# Fitting a nanobody to a lasso peptide biosynthesis protein

This site poses a mixed chemical problem: aromatic and aliphatic side chains lie among acidic residues and exposed backbone, so a binder must cover greasy surface without stranding polar groups. The target was a lasso peptide biosynthesis protein from Eubacteriales, possibly a single domain of it. No binder here was made or assayed, and all structures and binding effects are predictions.

Target: MEELLCKLLKYMKAEHWVGACHATSSVLFVALSELGYNPILCIGEVRYKEILFDHSWIELDGKIIDLALSMALKDVDVSAPIVLDKDLSTLQKYEGQYGVTDGNGLDFEANSIMKNSFLDYMNGFPGLKNGLWDVVNIILDGKQNIDKLRIKYESVERNYINKKIY

Starting nanobody: QVQLVESGGGLVQPGGSLRLSCAASGFTFSNYDMYWVRQAPGKGPEWLSHMGPNGNYAKYTDSVKGRFTISRDNAKNTLYLQMNSLKPDDTAVYYCVALNLYFSGGLYWGQGTQVTVSS

This is the structural model for those sequences.
């Protein structure tokens, strides 16, 4: 697992994936599943300090994996990956609250992600022949059959997490 | 400067047809998912249709499926909506929307074009 996360983090930095939580979590979901893990692909709102924002992340065995925070949005004061609830810059438990809501639901962008099939989302990434499947293949060392991945993951759905804790 | 400019709206009788166009500039059109959204008076926005960056997929809401066809011409930076079998319930302002599904901050709306379906 650690080698995979490092490869994805290096790829995100090299390709300047800023504000790319939906793409990051989608690639990581497939790659972790191919390594034999059982991740959950989540979408919802996250509260950290006084900021509530729409986000996508991974849950593995009830713990958060969130690499996109290392390439965070301007308005988010965190610039470190979260691995199994741990902020890798502080080595402490990350205090962000995932899957909370103020009752206003997801914004236009996040709702658009929810309306798009996982297969179409992965295929549609511009500038790569096979979309995000090419990124999955890169971080898994270039040995994947992309057509088999498309078939295997065609029915994936994002899990909208909306705990009414505000 | 990003611009999305819709055209082709107007008054049409029930059962008629219209073709909307959306001219895009100021961004790499071929990198964006494109959407048609409408808003009738006193109602919230309704997602009608969307098309992937290279036209590799098109999706439709049930209320327009089989009647409306989305298309794009990336060489002309233009999105289209062919609207057939129009009904009074299709009366709305129609918006062209560009969205980058992969990176935050890539959401742009056109100014809209009025479509009125009435006898």
């Amino acid at each position: 697992m650690e080698e995979l996360l490092c490869k994805l983090l290096k790829y995100m930095k090299a390709e300047h994936w800023v504000g790319a939580c939906h793409a990051t979590s989608s690639v990581l979901f497939v790659a972790l599943s191919e390594l034999g893990y059982n991740p959950i692909l989540c979408i919802g709102e996250v509260r950290y300090k006084e900021i509530l924002f729409d986000h996508s992340w991974i849950e593995l065995d009830g713990k958060i994996i969130d690499l996109a925070l290392s390439m965070a949005l301007k308005d988010v004061d965190v610039s470190a990956p979260i691995v199994l609830d741990k902020d890798l810059s502080t080595l402490q438990k990350y205090e962000g609250q995932y899957g909370v809501t103020d009752g206003n639901g997801l914004d236009f962008e996040a709702n658009s992600i929810m309306k798009n099939s996982f297969l179409d989302y992965m295929n549609g990434f511009p500038g790569l022949k096979n979309g995000l499947w090419d990124v999955v293949n890169i971080i898994l060392d270039g040995k994947q059959n992309i057509d088999k991945l498309r078939i295997k993951y065609e029915s994936v759905e994002r899990n909208y997490i909306n705990k009414k804790i505000y | 400067q990003v611009q999305l400019v819709e055209s082709g709206g107007g008054l049409v009788q029930p059962g008629g047809s219209l073709r909307l166009s959306c001219a895009a500039s100021g961004f790499t059109f071929s990198n964006y998912d494109m959407y048609w959204v409408r808003q009738a008076p006193g109602k919230g926005p309704e997602w009608l249709s969307h098309m992937g960056p290279n036209g590799n997929y098109a999706k439709y809401t049930d209320s327009v499926k089989g009647r409306f066809t989305i298309s794009r011409d990336n060489a002309k930076n233009t999105l289209y909506l062919q609207m057939n079998s129009l009904k009074p319930d299709d009366t709305a302002v129609y918006y062209c929307v560009a969205l980058n599904l992969y990176f935050s901050g890539g959401l742009y709306w056109g100014q809209g074009t009025q479509v009125t379906v009435s006898s």

Numbering runs sequentially along each chain, without an antibody scheme. At the start, the binder's CDR3 stretched from the target's W17–A20 loop to its Y121–P126 segment. Binder framework residues gathered around target F108, and CDR2 residue K59 formed a salt bridge with target D120.

## L101->V + Y102->W

In CDR3, L101 touched target S112, I113 and Y121. Y102 lay against target Y121, G124–P126 and L132, hydrogen bonding to the Y121 and F125 backbone.

Computed binding went up, and both swaps were kept. Valine gave up S112, while tryptophan reached target A23 and lost L132 and the F125 bond. Both retained hydrogen bonds to Y121. The broader indole may have filled this hydrophobic patch better, though neither swap was isolated.

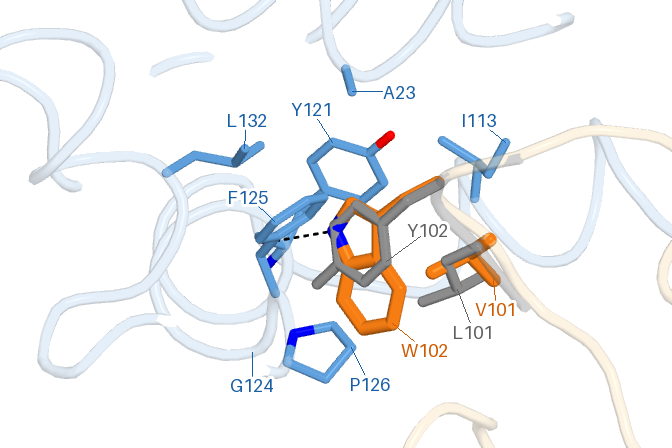
L101->V and Y102->W near target I113, Y121 and F125, with old side chains gray, new ones orange and target residues blue. Here and below, any dashes link polar atoms that lie close in one sampled model; only those that persist from model to model count as bonds in the text.

## N31->Y + W102->Y

N31 in CDR1 rested on target P126, and W102 spanned target A23, Y121 and G124–P126.

The variant ranked lower than the best design so far. Y31 still met only P126. Y102 recovered L132 and the F125 backbone bond but lost A23, suggesting that the extra bond was no substitute for the larger ring.

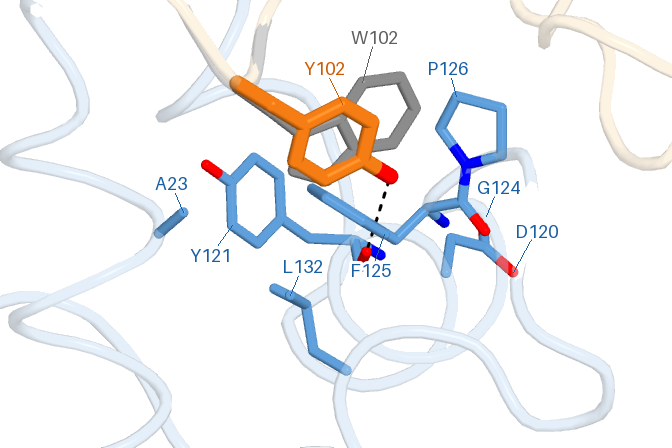
W102->Y among target A23, Y121, F125 and L132.

## P53->R + L107->I

P53 in CDR2 only grazed target G124, while L107 in CDR3 leaned on target F108.

The pair was predicted to strengthen binding and was carried forward. R53 hydrogen bonded to the G124 backbone and lay against target P126, and I107 stayed on F108. Arginine's reach to a backbone carbonyl is a plausible explanation, although contacts also shifted around target N116.

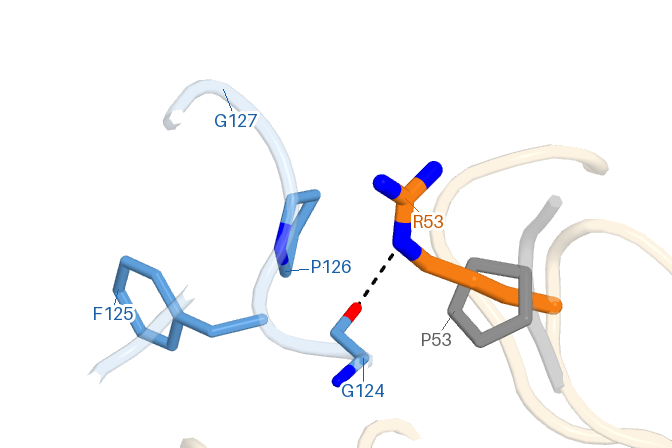
P53->R beside target G124 and P126.

## Y57->F + V97->L + N100->L

Y57 in CDR2 hydrogen bonded to target N116 and touched target D120. In CDR3, V97 met target F108, and N100 skimmed target E109.

Computed binding went down sharply. F57 lost the bond and scarcely reached either partner, L97 remained on F108, and L100 made only glancing contacts. Crowding at 97 or an exposed leucine at 100 could have contributed, but the causes could not be separated.

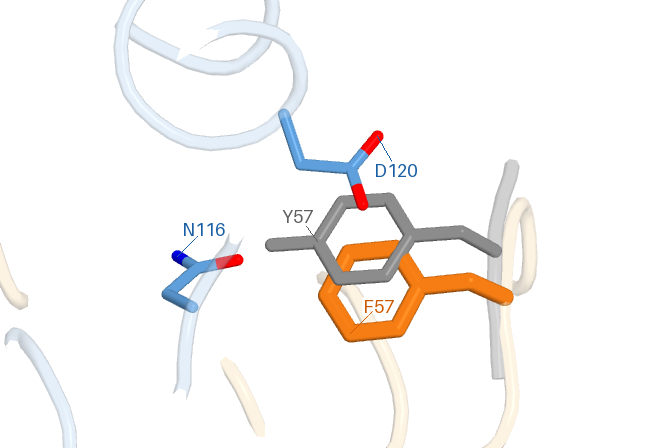
Y57->F near target N116 and D120.

## N100->Q + S104->D

N100 sat at the fringe of target E109. S104 in CDR3 nestled against target G19, bonding to its backbone through both main chain and hydroxyl.

The predicted effect was strongly negative. Q100 remained peripheral, and D104 kept the main-chain bond but lost the side-chain one. Aspartate cannot donate as serine does, and its charge may have been unwelcome near E109. Binder Y35, H50 and Y57 also lost contacts.

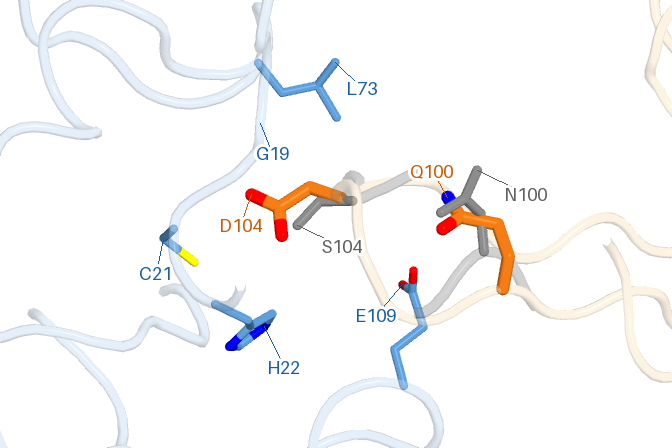
N100->Q and S104->D near target G19, L73 and E109.

## L99->V + W102->Y

L99 in CDR3 contacted target E109, and W102 occupied the patch between target A23 and P126.

These swaps were predicted to weaken binding. V99 added target F108, and Y102 made extra backbone hydrogen bonds while losing A23. Binder K59 also lost its salt bridge to target D120. Either loss might have outweighed the gains.

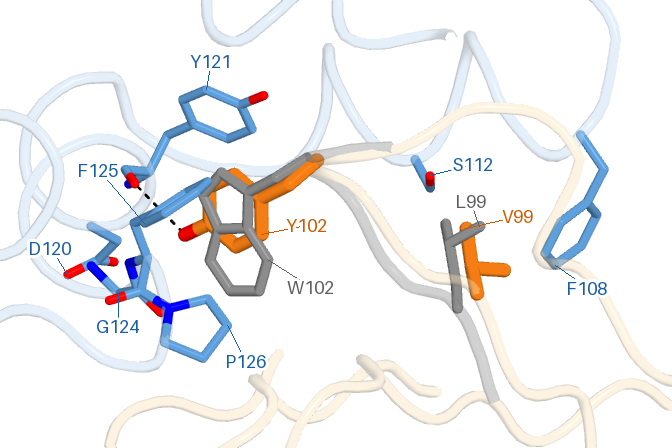
L99->V and W102->Y with target F108, Y121 and F125.

## F103->W + S104->N

F103 in CDR3 sat among target W17, A20 and F125, next to the bonds between S104 and target G19.

The variant ranked far lower. W103 left W17 and A20 and lay against F125 and target P126. N104 bonded to the backbone of target V18 instead of G19 and touched target L73. The larger pair apparently pushed the loop out of its seat.

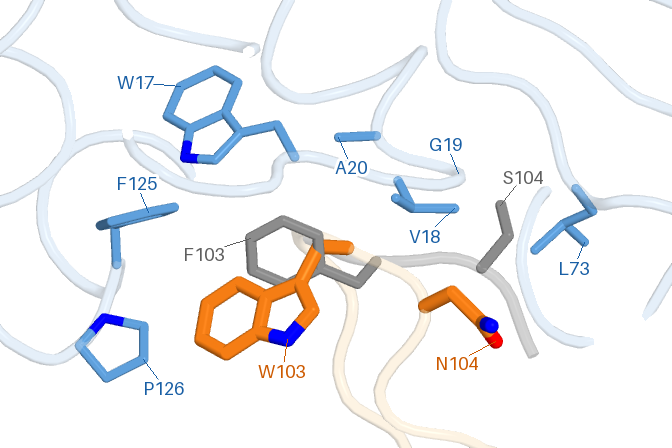
F103->W and S104->N around target W17–A20, L73 and F125.

## Y57->Q + V101->Y

Y57 engaged target N116 and D120, while V101 fitted against target I113 and Y121.

The combination was predicted to destabilize the complex severely. No reliable binding arrangement emerged, so contacts could not explain the result. Tyrosine may have been too bulky for a space that had accepted valine and leucine.

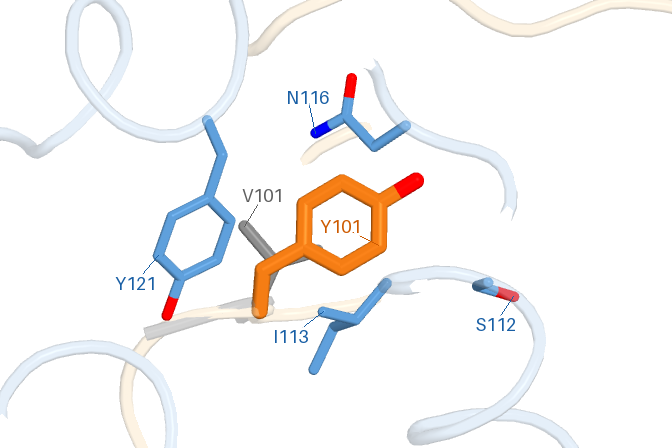
V101->Y beside target S112, I113, N116 and Y121.

## Y57->P + W102->R + S104->A

These swaps replaced the binder's ring at target N116 and D120, its indole at target Y121 and F125, and its hydroxyl at target G19.

Computed binding fell steeply, and the binder could not be placed with confidence. Putting a charge into the hydrophobic patch was one possible cause among several.

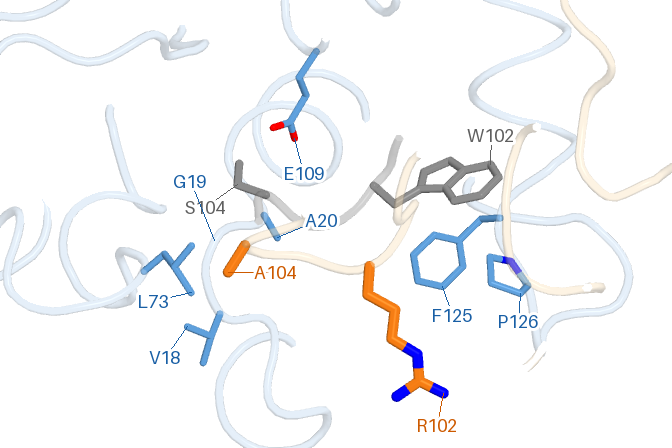
W102->R and S104->A near target G19 and F125, with the variant overlaid on the earlier design's pose.

## Y57->F + F103->Y + S104->T

Y57 bonded to target N116 and touched target D120, F103 contacted target W17, A20 and F125, and S104 gripped target G19.

The predicted effect was positive, and this became the best design so far. F57 kept D120, Y103 kept the same neighbors, and T104 preserved the G19 hydrogen bonds. The backbone of binder G105 gained a bond to target E109. Threonine may have steadied the loop while still supplying a hydroxyl. Y57->F was evidently tolerable here, casting more suspicion on its earlier companions, V97->L and N100->L.

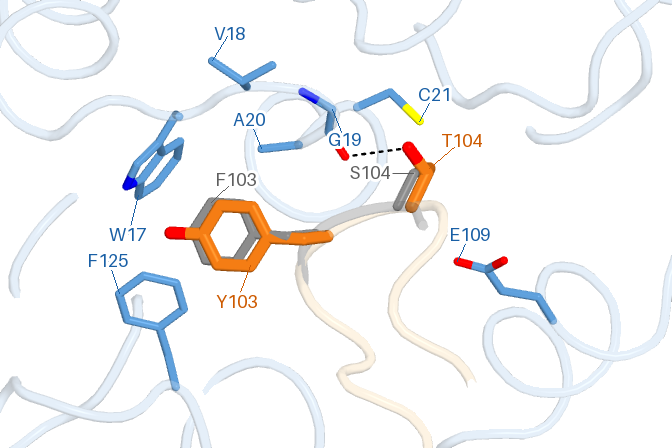
F103->Y and S104->T near target W17, G19, A20 and F125.

## F57->Y + G106->N

F57 rested against target D120, and G106 in CDR3 brushed target E109.

Computed binding was essentially unchanged, and neither swap was retained. Y57 touched D120 without regaining its bond to target N116, and N106 stayed peripheral. Binder T104 settled against target G19. Either the swaps mattered little or their effects canceled.

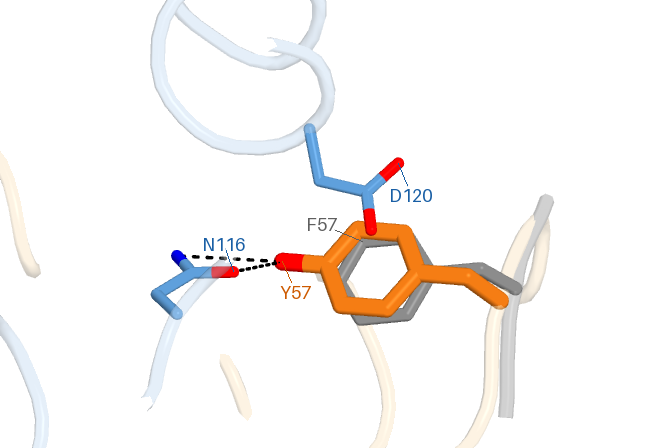
F57->Y beside target N116 and D120.

## F57->Y + W102->Y

F57 contacted target D120, while W102 covered target Y121 and G124–P126.

The pair was predicted to weaken binding greatly. Y57 drifted to marginal contact, and Y102 added target L132 and a G124 backbone bond. Every variant restoring Y102 had now ranked lower despite extra hydrogen bonds. This pointed to a preference for the indole, although another swap always accompanied the change.

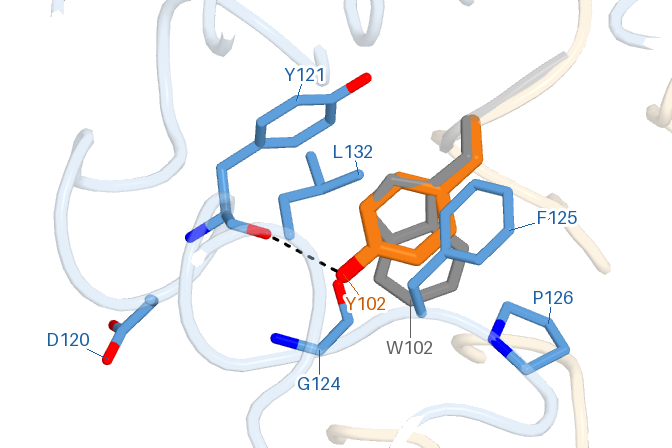
W102->Y against target Y121, G124, F125 and L132.

## D33->S + Y35->Q + W102->S

On the CDR1 side, D33 lightly touched target N116, and Y35 lay against target F108 and S112. W102 covered target Y121 and G124–P126.

The predicted effect was heavily negative, with no dependable pose to inspect. Exchanging aromatic rings for smaller polar groups probably removed too much hydrophobic surface.

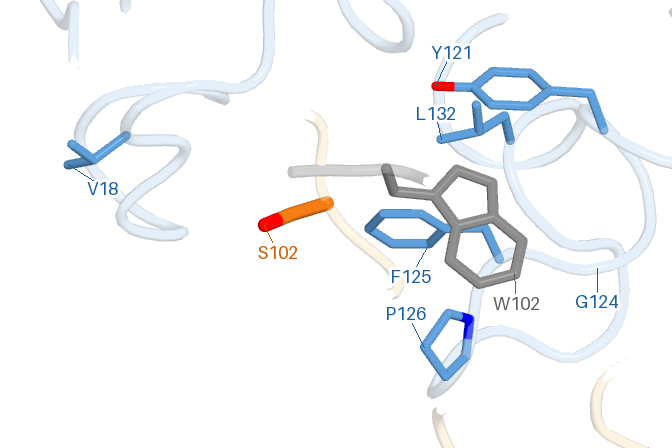
W102->S near target Y121, F125 and P126, with the variant superimposed on the earlier design's pose.

## Y103->F + G106->N

Y103 lay among target W17, A20 and F125, and G106 was at the edge of target E109.

The variant ranked higher, and both swaps were kept. F103 held the same partners, N106 remained marginal, and binder T104 again closed against target G19. The nonpolar pocket may prefer a ring without a hydroxyl, but the contacts changed too little to settle the cause.

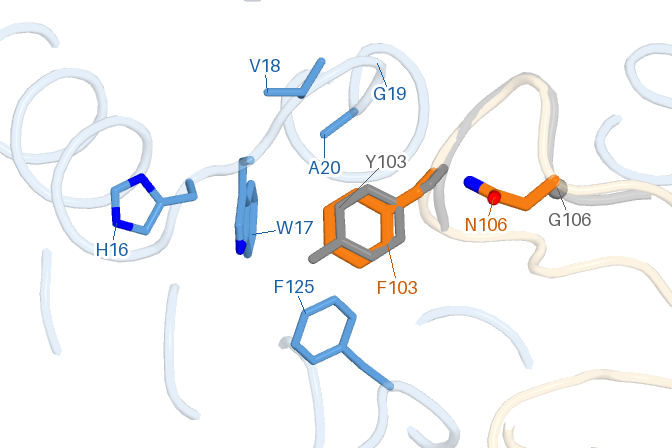
Y103->F and G106->N near target W17, G19, A20 and F125.

## N31->I + F103->L

N31 touched target P126, and F103 bridged target W17, A20 and F125.

Computed binding dropped a long way. I31 still met P126, but L103 lost F125. Leucine was probably too short to span the pocket, though I31 may have shared the cost.

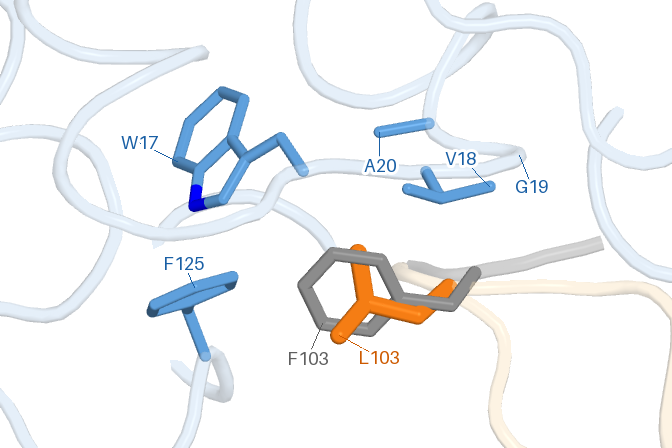
F103->L among target W17, A20 and F125.

## What this target wants from a binder

The best design overall came from Y103->F + G106->N. Relative to the start, it carried P53->R, Y57->F, L101->V, Y102->W, S104->T, G106->N and L107->I. It ranked far higher, with a confidently modelled interface.

Final nanobody: QVQLVESGGGLVQPGGSLRLSCAASGFTFSNYDMYWVRQAPGKGPEWLSHMGRNGNFAKYTDSVKGRFTISRDNAKNTLYLQMNSLKPDDTAVYYCVALNVWFTGNIYWGQGTQVTVSS

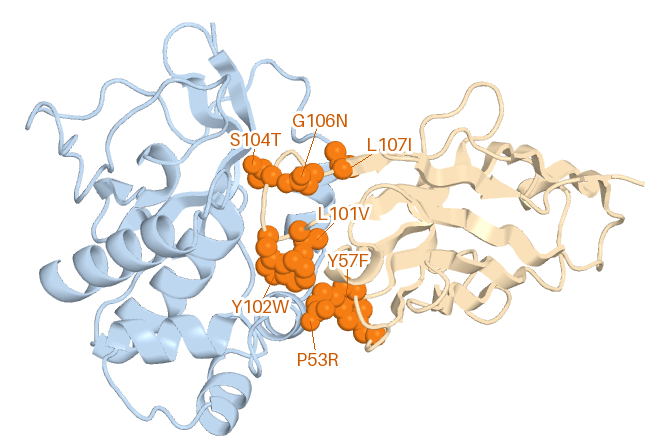
The final complex, with the target pale blue, the binder pale orange and side chains that differ from the start as orange spheres.

The predictions favored an interface centered on binder positions 101–104. They suggested a compact aliphatic residue at 101 against target I113 and Y121, tryptophan at 102 over target Y121–P126, phenylalanine at 103 between target W17 and F125, and a small hydroxyl side chain at 104 for the target G19 backbone.

Around that core, binder Y35, V37, W47, V97, I107 and W109 enclosed target F108. Binder R53 reached the target G124 backbone, while an aromatic ring at 57 and K59 met target D120.

The predictions disfavored variants with a bulky residue at 101, anything but tryptophan at 102, leucine or tryptophan at 103, or aspartate, asparagine or alanine at 104. Because swaps always came in groups, these preferences remain inferences. The most consistent lesson was that extra hydrogen bonds did not rescue designs that gave up the large ring at 102.